# Fitting a helical minibinder to a DUF6252 protein

The target, a DUF6252 family protein from Mucilaginibacter, offers a surface of strands and loops where aromatic and aliphatic side chains lie among charged ones. A binder must cover the greasy patches without leaving polar groups short of partners.

Target sequence: MKKNLLLLSVLFLFLTACGKKDCCVMPKQPFITAEKNSAHWTADPTSSTLVGDTVAIFGTNFSTTLEETLTLQFKASAPGKYTLKGKQAWYYNTIGRDVIVSEYQLDDTFANSVEITAFNKDSNVIAGTFSVKLKHTYPSDKPASLQFLNGKFQIQLHKYK

Starting binder, 92 residues: RDPVRIRGMSMADYIMMIIGLMPESQARRIRRFLRRMSRRRLELRQLEQAESDSDSERRRRQLRLQLEEDEEEMDRIEEELVRAWRRRLRRR

Co-folded model of the target and the binder:
């Protein structure tokens, strides 16, 4: 009885102490995740940038023998839903981060979108969700597709310029 | 490599971003050029991993010369793109 009250009191003090200084600013690891063709997918968003009003989200993954990059590119200045088409998304594989060996472009027959749920213009932190489908375009001849569903991100954008 | 790290992206990532901002005809031209350069780089990497002989050494040398020319052309393309992009951002 008394020991349980002391544990609750100590836990309560920890919770209230987080409000005094910047100690409650927990470092948030930037992330991008999705279900890529129904498999859990994670990527490194460090290259993501803001150029004027254009957000360019990059998710890279080097855990396989072929490097992969998903890009989403759109104009945005506020939370909201953004439809993507044409050149606004790419997926490509590289070797040595410079040799492109395959490319996928957006499949415009799919309802491709990004929803921004938070956009802090002072810190350039952006959070949201996405859902895109891409079709293979290079090298030619292979009918293949990629779906990135239930995409989620929280990203520190590098402000370019 | 350091200029790419300062920007937070590889050269491939940077170029793919820029062609996304361009008219389709210009984007197709640059994409064709990148694919050709990537094929040459891939062949060179494969030859460098294989056993060396006189034929493969001659092909490697040819590819390196072609890639030097490709890199010079890439620099010219990038300069053209940056200038065109800056002109579009400046208002009259």
């Amino acid at each position: 009885m008394k020991k349980n009250l002391l544990l609750l009191s100590v836990l309560f003090l920890f919770l209230t102490a987080c409000g005094k200084k910047d100690c409650c600013v927990m470092p948030k690891q930037p992330f991008i995740t999705a279900e890529k063709n129904s498999a859990h997918w994670t990527a490194d968003p460090t290259s993501s940038t803001l150029v004027g009003d254009t957000v360019a989200i990059f998710g890279t993954n080097f855990s396989t023998t072929l490097e992969e990059t998903l890009t989403l590119q759109f104009k945005a200045s506020a939370p909201g839903k953004y439809t993507l088409k044409g050149k606004q998304a790419w997926y490509y594989n590289t070797i040595g981060r410079d040799v492109i060996v395959s490319e996928y472009q957006l499949d415009d027959t799919f309802a491709n979108s990004v929803e921004i749920t938070a956009f802090n213009k002072d810190s350039n932190v952006i959070a949201g969700t996405f859902s895109v489908k891409l079709k293979h375009t290079y090298p030619s001849d292979k009918p293949a597709s990629l779906q990135f569903l239930n995409g989620k991100f929280q990203i520190q954008l590098h402000k370019y310029k | 490599r350091d200029p790419v790290r300062i920007r937070g992206m590889s050269m491939a990532d940077y170029i793919m971003m820029i062609i996304g901002l361009m008219p389709e005809s210009q984007a197709r031209r640059i994409r064709r050029f990148l694919r050709r350069m990537s094929r040459r780089r891939l062949e060179l990497r494969q030859l460098e991993q294989a056993e060396s002989d006189s034929d493969s050494e001659r092909r490697r040398r040819q590819l390196r010369l072609q890639l030097e020319e490709d890199e010079e052309e890439m620099d010219r393309i990038e300069e053209e793109l940056v200038r065109a992009w800056r002109r579009r951002l400046r208002r009259r």

All structures and outcomes here are computed, and none has been tested experimentally. Each variant is compared with the parent, the best design so far. Edited positions always belong to the binder.

## Helix 2 and the target's Y138 and W90

Problem: Binder R39 only grazes target Y138. What does R39Y do?

Solution: The variant comes out level in the prediction and is not kept. The tyrosine lies against target Y138 and P139, but binder R35 loses its salt bridge to target E103, so the changes may cancel.

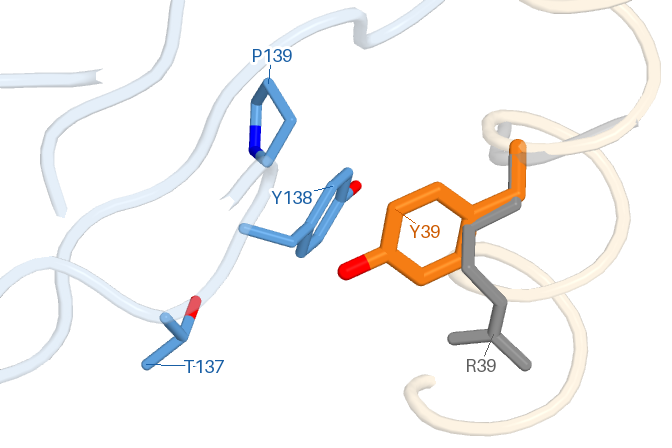
R39Y near target T137, Y138 and P139, with the old binder overlaid on the new pose, the old side chain gray, the new orange and target residues blue. Each close-up shows one of several predicted models, with close polar atoms joined by dashes; the discussion ignores those that don't recur across predictions.

Problem: Binder R31 rests on target W90, while L42 skims target I95, V99 and V101. How does R31K/L42F fare?

Solution: It falls behind in the prediction. K31 trades W90 for a salt bridge to target E103, F42 meets I95, and binder E24 loses its bridge to target K87. Uncovering W90 may be costly, but neither edit is isolated.

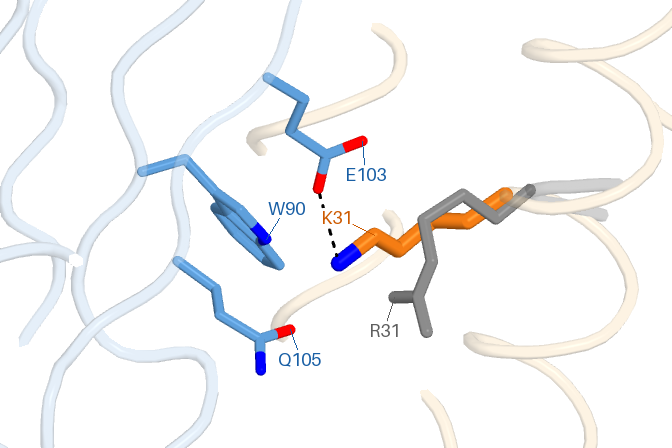
R31K with target W90, E103 and Q105.

## Helix 1 and the central aromatics

Problem: Binder D13 touches target F58 and hydrogen-bonds to target Y92. What follows from D13G?

Solution: The prediction puts it behind, and the binder has no reliable placement. Glycine removes the side chain that made those contacts and tends to loosen helices; either could matter.

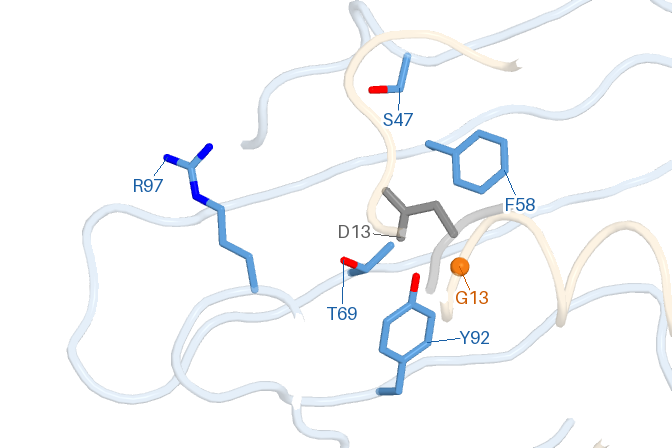
D13G with target S47, F58, Y92 and R97.

Problem: Binder Y14 has no lasting contact, I19 brushes target K87, and L21 brushes target T54 and Q73. What about Y14Q/I19Q/L21K?

Solution: This variant comes out far behind in the prediction, with its position on the target uncertain. Such light contacts hardly explain that. Replacing these hydrophobic side chains with polar ones may disturb the binder's own packing.

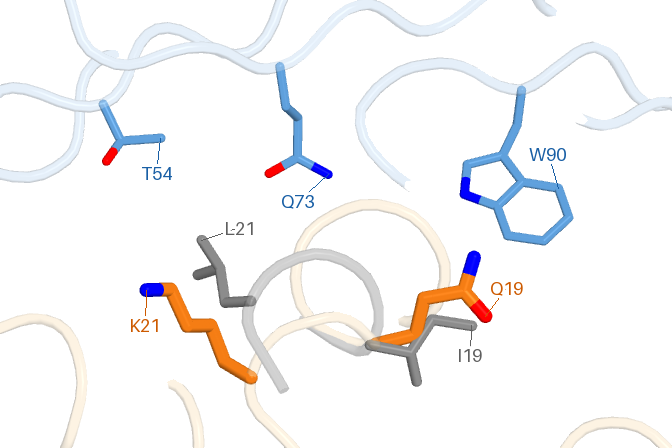
I19Q and L21K with target T54, Q73 and W90.

Problem: D13E lengthens the acid that meets target F58 and Y92. Does the extra carbon matter?

Solution: The prediction is a tie, so the parent stays. E13 keeps F58 and moves its hydrogen bond to target S47, apparently an even exchange.

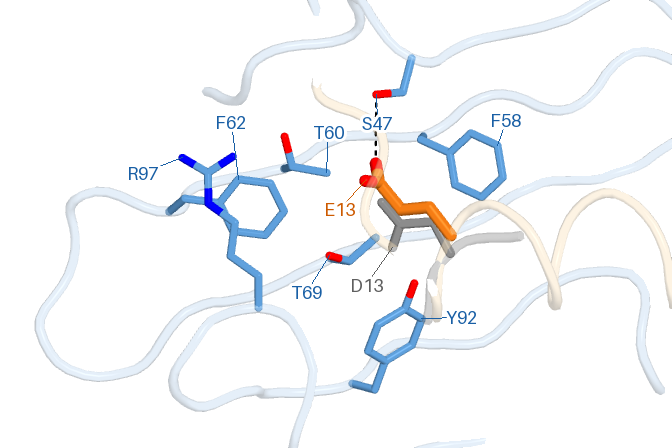
D13E with target S47, F58, Y92 and R97.

Problem: R7P/D13E/Y14F repeats that edit at target F58 and Y92, and alters binder R7 and Y14, which lack stable contacts. Where does it land?

Solution: Level again in the prediction, and it is set aside. E13 reaches target S47 and F58, while P7 and F14 remain unengaged, which probably explains their small effect.

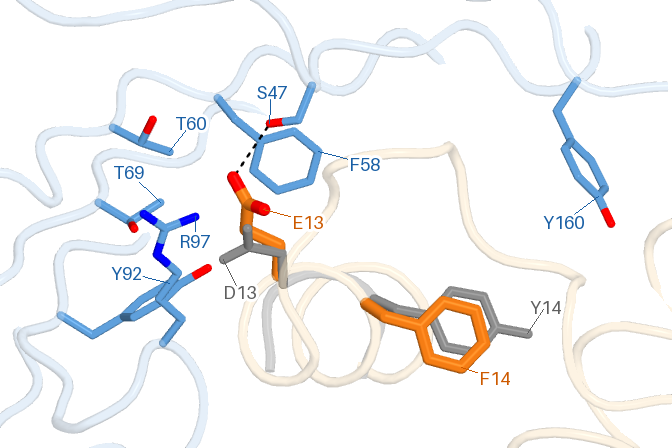
D13E and Y14F with target S47, F58, Y92 and Y160.

## Around target E103, K87 and Y160

Problem: Binder R35 forms a salt bridge with target E103 and leans on target Y138. What happens with R35H?

Solution: It comes out far ahead in the prediction and becomes the parent. H35 hydrogen-bonds to E103 and retains Y138, while binder L34 and L42 settle against target I100 and V99, respectively. The compact ring may let helix 2 sit more snugly while still satisfying the acid.

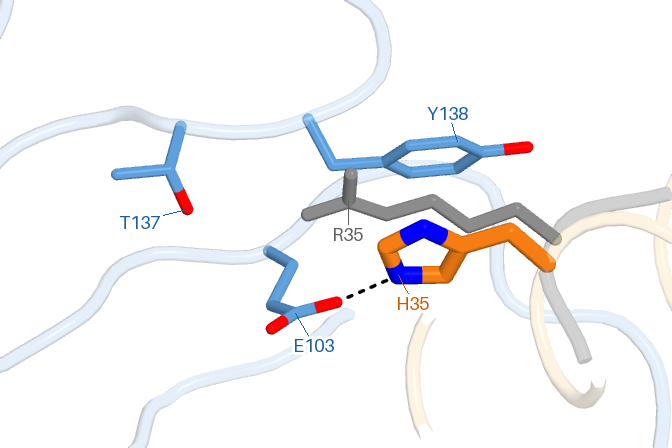
R35H with target E103, T137 and Y138.

Problem: Binder P3 grazes target Y160, and R86 sits near the like charge of target K161. What does P3I/R86Y bring?

Solution: The prediction shows no real change, and neither edit is kept. I3 makes a backbone hydrogen bond to Y160, and Y86 just reaches K161. These peripheral adjustments seem to count for little.

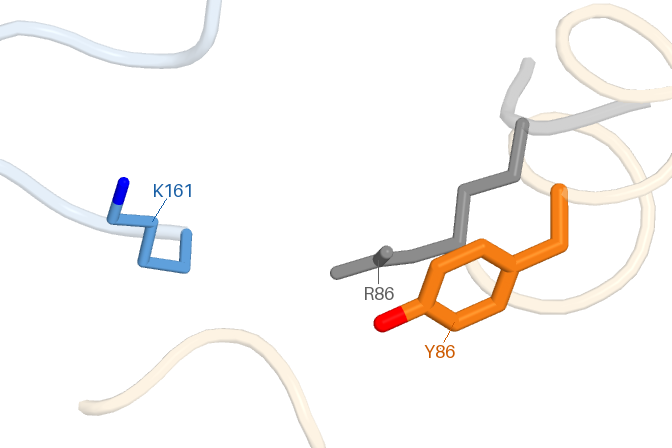
R86Y beside target K161.

Problem: In this parent, binder Y14 lightly touches target Y160, and I19 skims target K87 and W90. How does Y14F/I19A compare?

Solution: It trails in the prediction. F14 loses Y160, A19 retains only a faint touch on K87, and binder A12 leaves target I100. Since F14 was tolerated earlier, shrinking I19 is the likelier cause, though it is not tested alone.

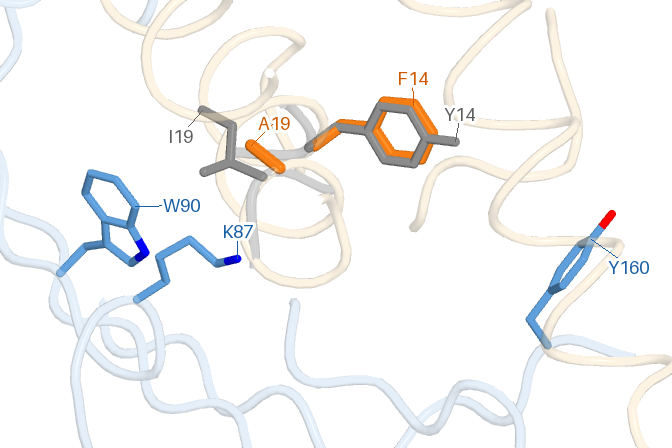
I19A and Y14F with target K87, W90 and Y160.

Problem: Binder G20 lies near target Q73 and K87, and E24 forms a salt bridge with K87. What is the effect of G20K/E24W?

Solution: The variant ends up far behind in the prediction. K20 hydrogen-bonds to target T71 and meets Q73 and W90, while W24 covers target G86 and K87. However, the salt bridge disappears, as do binder A27's contact with K87 and L42's with target V99. The added bulk may prop the helices away.

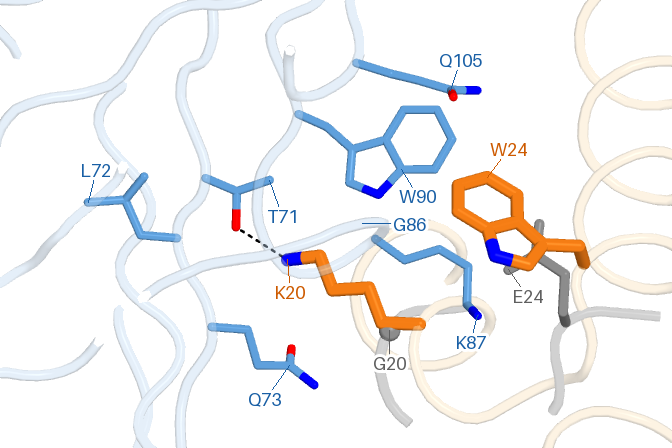
G20K and E24W with target T71, Q73, G86, K87 and W90.

Problem: Binder R92, at the chain's end, is close to the positive target K75. Does R92N change anything?

Solution: It draws level in the prediction and is not adopted. N92 holds no lasting contact, suggesting that any repulsion at this exposed end was weak.

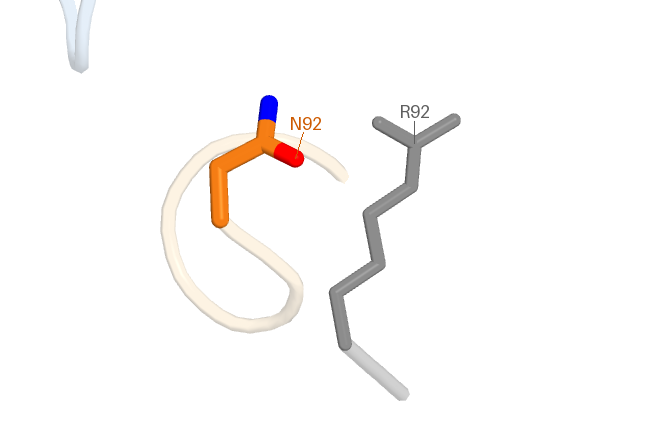
R92N, with the old binder overlaid on the new pose and no target residue near enough to draw.

Problem: Binder A27 touches target K87, and L34 touches target I100. R31 now covers target W90, forms a salt bridge with E103 and hydrogen-bonds to T137. How does A27F/R31H/L34I do?

Solution: The prediction places it behind. F27 reaches K87 and W90, but H31 keeps only a hydrogen bond to E103, I34 nearly leaves I100, and binder E24 loses its bridge to K87. Arginine's reach may matter, though both setbacks involving position 31 include other edits and the loss of that bridge.

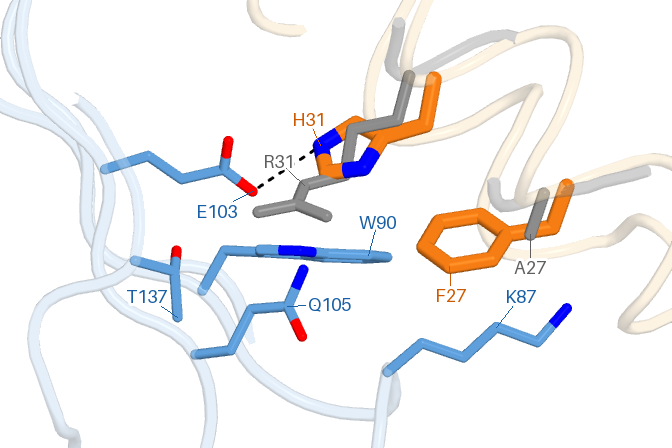
R31H and A27F with target K87, W90, E103 and T137.

## The target's R97 loop and neighbouring strands

Problem: Besides meeting target F58 and Y92, binder D13 now pairs with target R97. R41 contacts target D98 and V99, and R92 is near target K75. What does D13F/R41M/R92D produce?

Solution: It comes out far behind in the prediction, and the binder shifts. F13 keeps only F58, M41 touches D98 and V99 without its former hydrogen bond, and D92 grazes target V51. Binder G8 and S10 also lose R97. Removing polar partners for this loop is a plausible cause, with no single edit isolated.

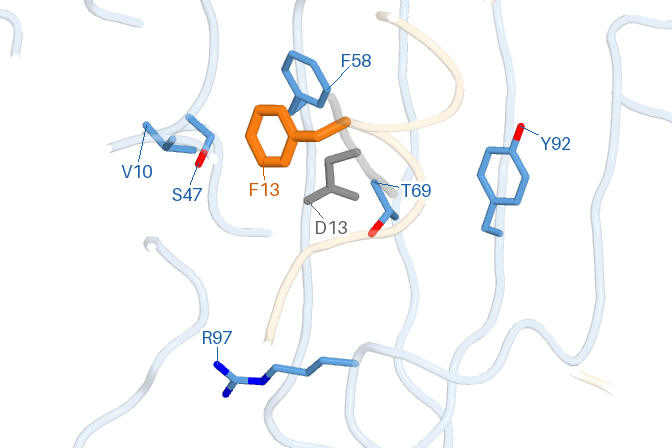
D13F with target S47, F58, Y92 and R97.

Problem: Binder D13 engages target F58, Y92 and R97, whereas R88 has no stable contact. What about D13E/R88V?

Solution: This pair comes out ahead in the prediction and forms the new parent. E13 meets Y92 and keeps the R97 salt bridge, while V88 and binder L89 lie against target V51. D13E alone was neutral in an earlier parent, so the hydrophobic contact may be what helps, but V88 is never tested separately.

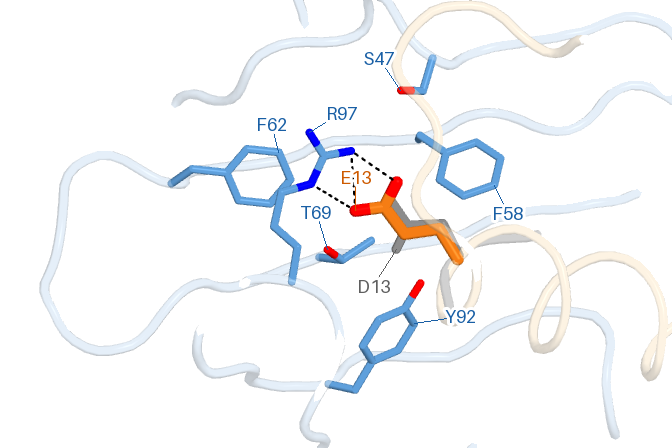
D13E with target F58, Y92 and R97.

Problem: Binder M16 nestles among target W90, Y92, I100 and E103. How is M16K received?

Solution: The prediction has it even, so methionine stays. Lysine's carbon chain still lies on both rings, and its tip pairs with E103. That may offset losing I100 and the links from binder G8 and E13 to target R97.

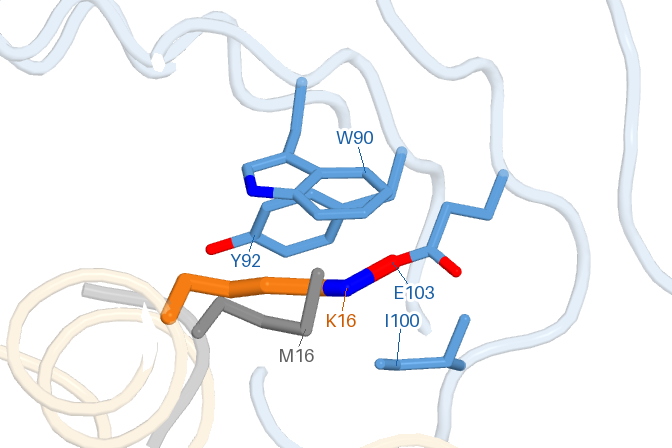
M16K with target W90, Y92, I100 and E103.

Problem: Binder R41 pairs with target D98 and touches V99, L42 skims target I95, V99 and V101, and R92 is unengaged. What comes of R41K/L42Y/R92N?

Solution: It neither gains nor loses in the prediction and is dropped. K41 preserves the salt bridge and V99 contact, Y42 covers the aliphatic patch, and N92 stays free. The contacts do not explain why the extra coverage brings nothing.

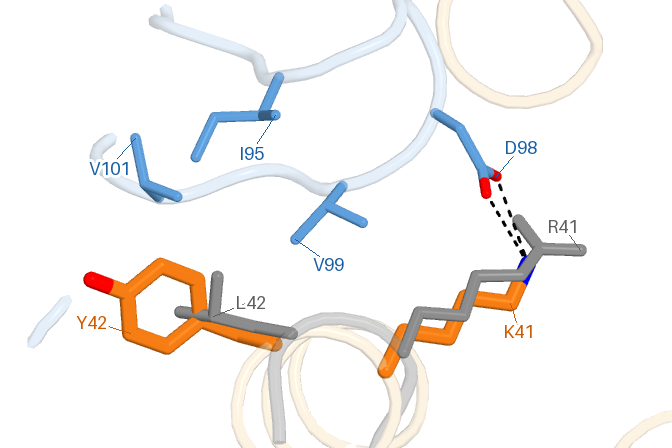
R41K and L42Y with target I95, D98, V99 and V101.

Problem: Binder I6 touches target T49, A12 grazes target Y92, R97 and D98, and L21 grazes target T54 and Q73. How does I6P/A12L/L21F fare?

Solution: The prediction puts it ahead, and all its edits are kept. P6 lies against target H158 and Y160, L12 against Y92 and I100, and F21 against V51 and T54. Together, these nonpolar contacts seem to outweigh the lost links from binder G8 to R97 and from E24 and A27 to target K87.

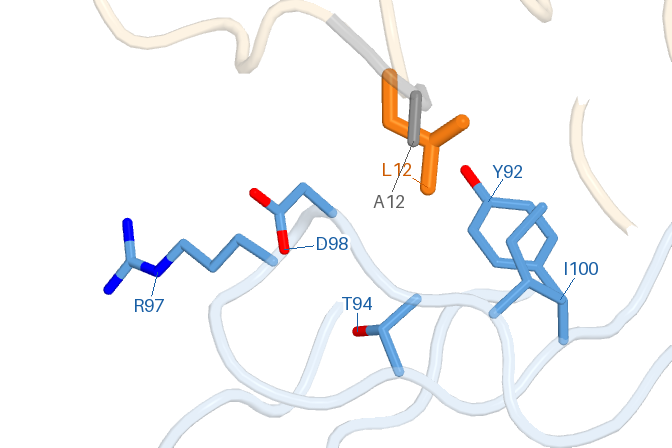
A12L with target Y92, R97, D98 and I100.

## What the target wants

The best design carries I6P/A12L/D13E/L21F/R35H/R88V. It comes out far ahead of the start in the prediction, with a confidently modelled interface.

Final sequence: RDPVRPRGMSMLEYIMMIIGFMPESQARRIRRFLHRMSRRRLELRQLEQAESDSDSERRRRQLRLQLEEDEEEMDRIEEELVRAWRRVLRRR

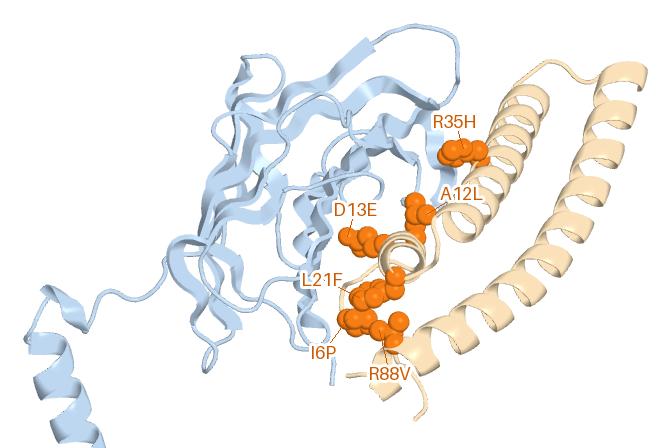
The final complex, with the target pale blue, the binder pale orange and the side chains that differ from the start as orange spheres.

The predictions favor nonpolar binder side chains over the target's strands: L12 and M16 at target Y92, M9 and M17 at F58, and F21 and W85 at V51. Lysine can stand in at position 16. Binder P6, W85 and L89 gather around target Y160.

Among polar positions, the clearest predicted preference is histidine at binder 35, beside target E103 and Y138. The favored designs also keep an acid at 13, arginine at 31 across target W90 and E103, S38 against target V99 and I100, and a positive side chain at 41 facing target D98.

The predictions disfavor glycine at binder 13. With less certainty, since the edits came in groups, they argue against an aromatic there, bulk at 20 and 24, replacing R31, and stripping hydrophobic side chains from helix 1. More contact alone does not ensure stronger predicted binding.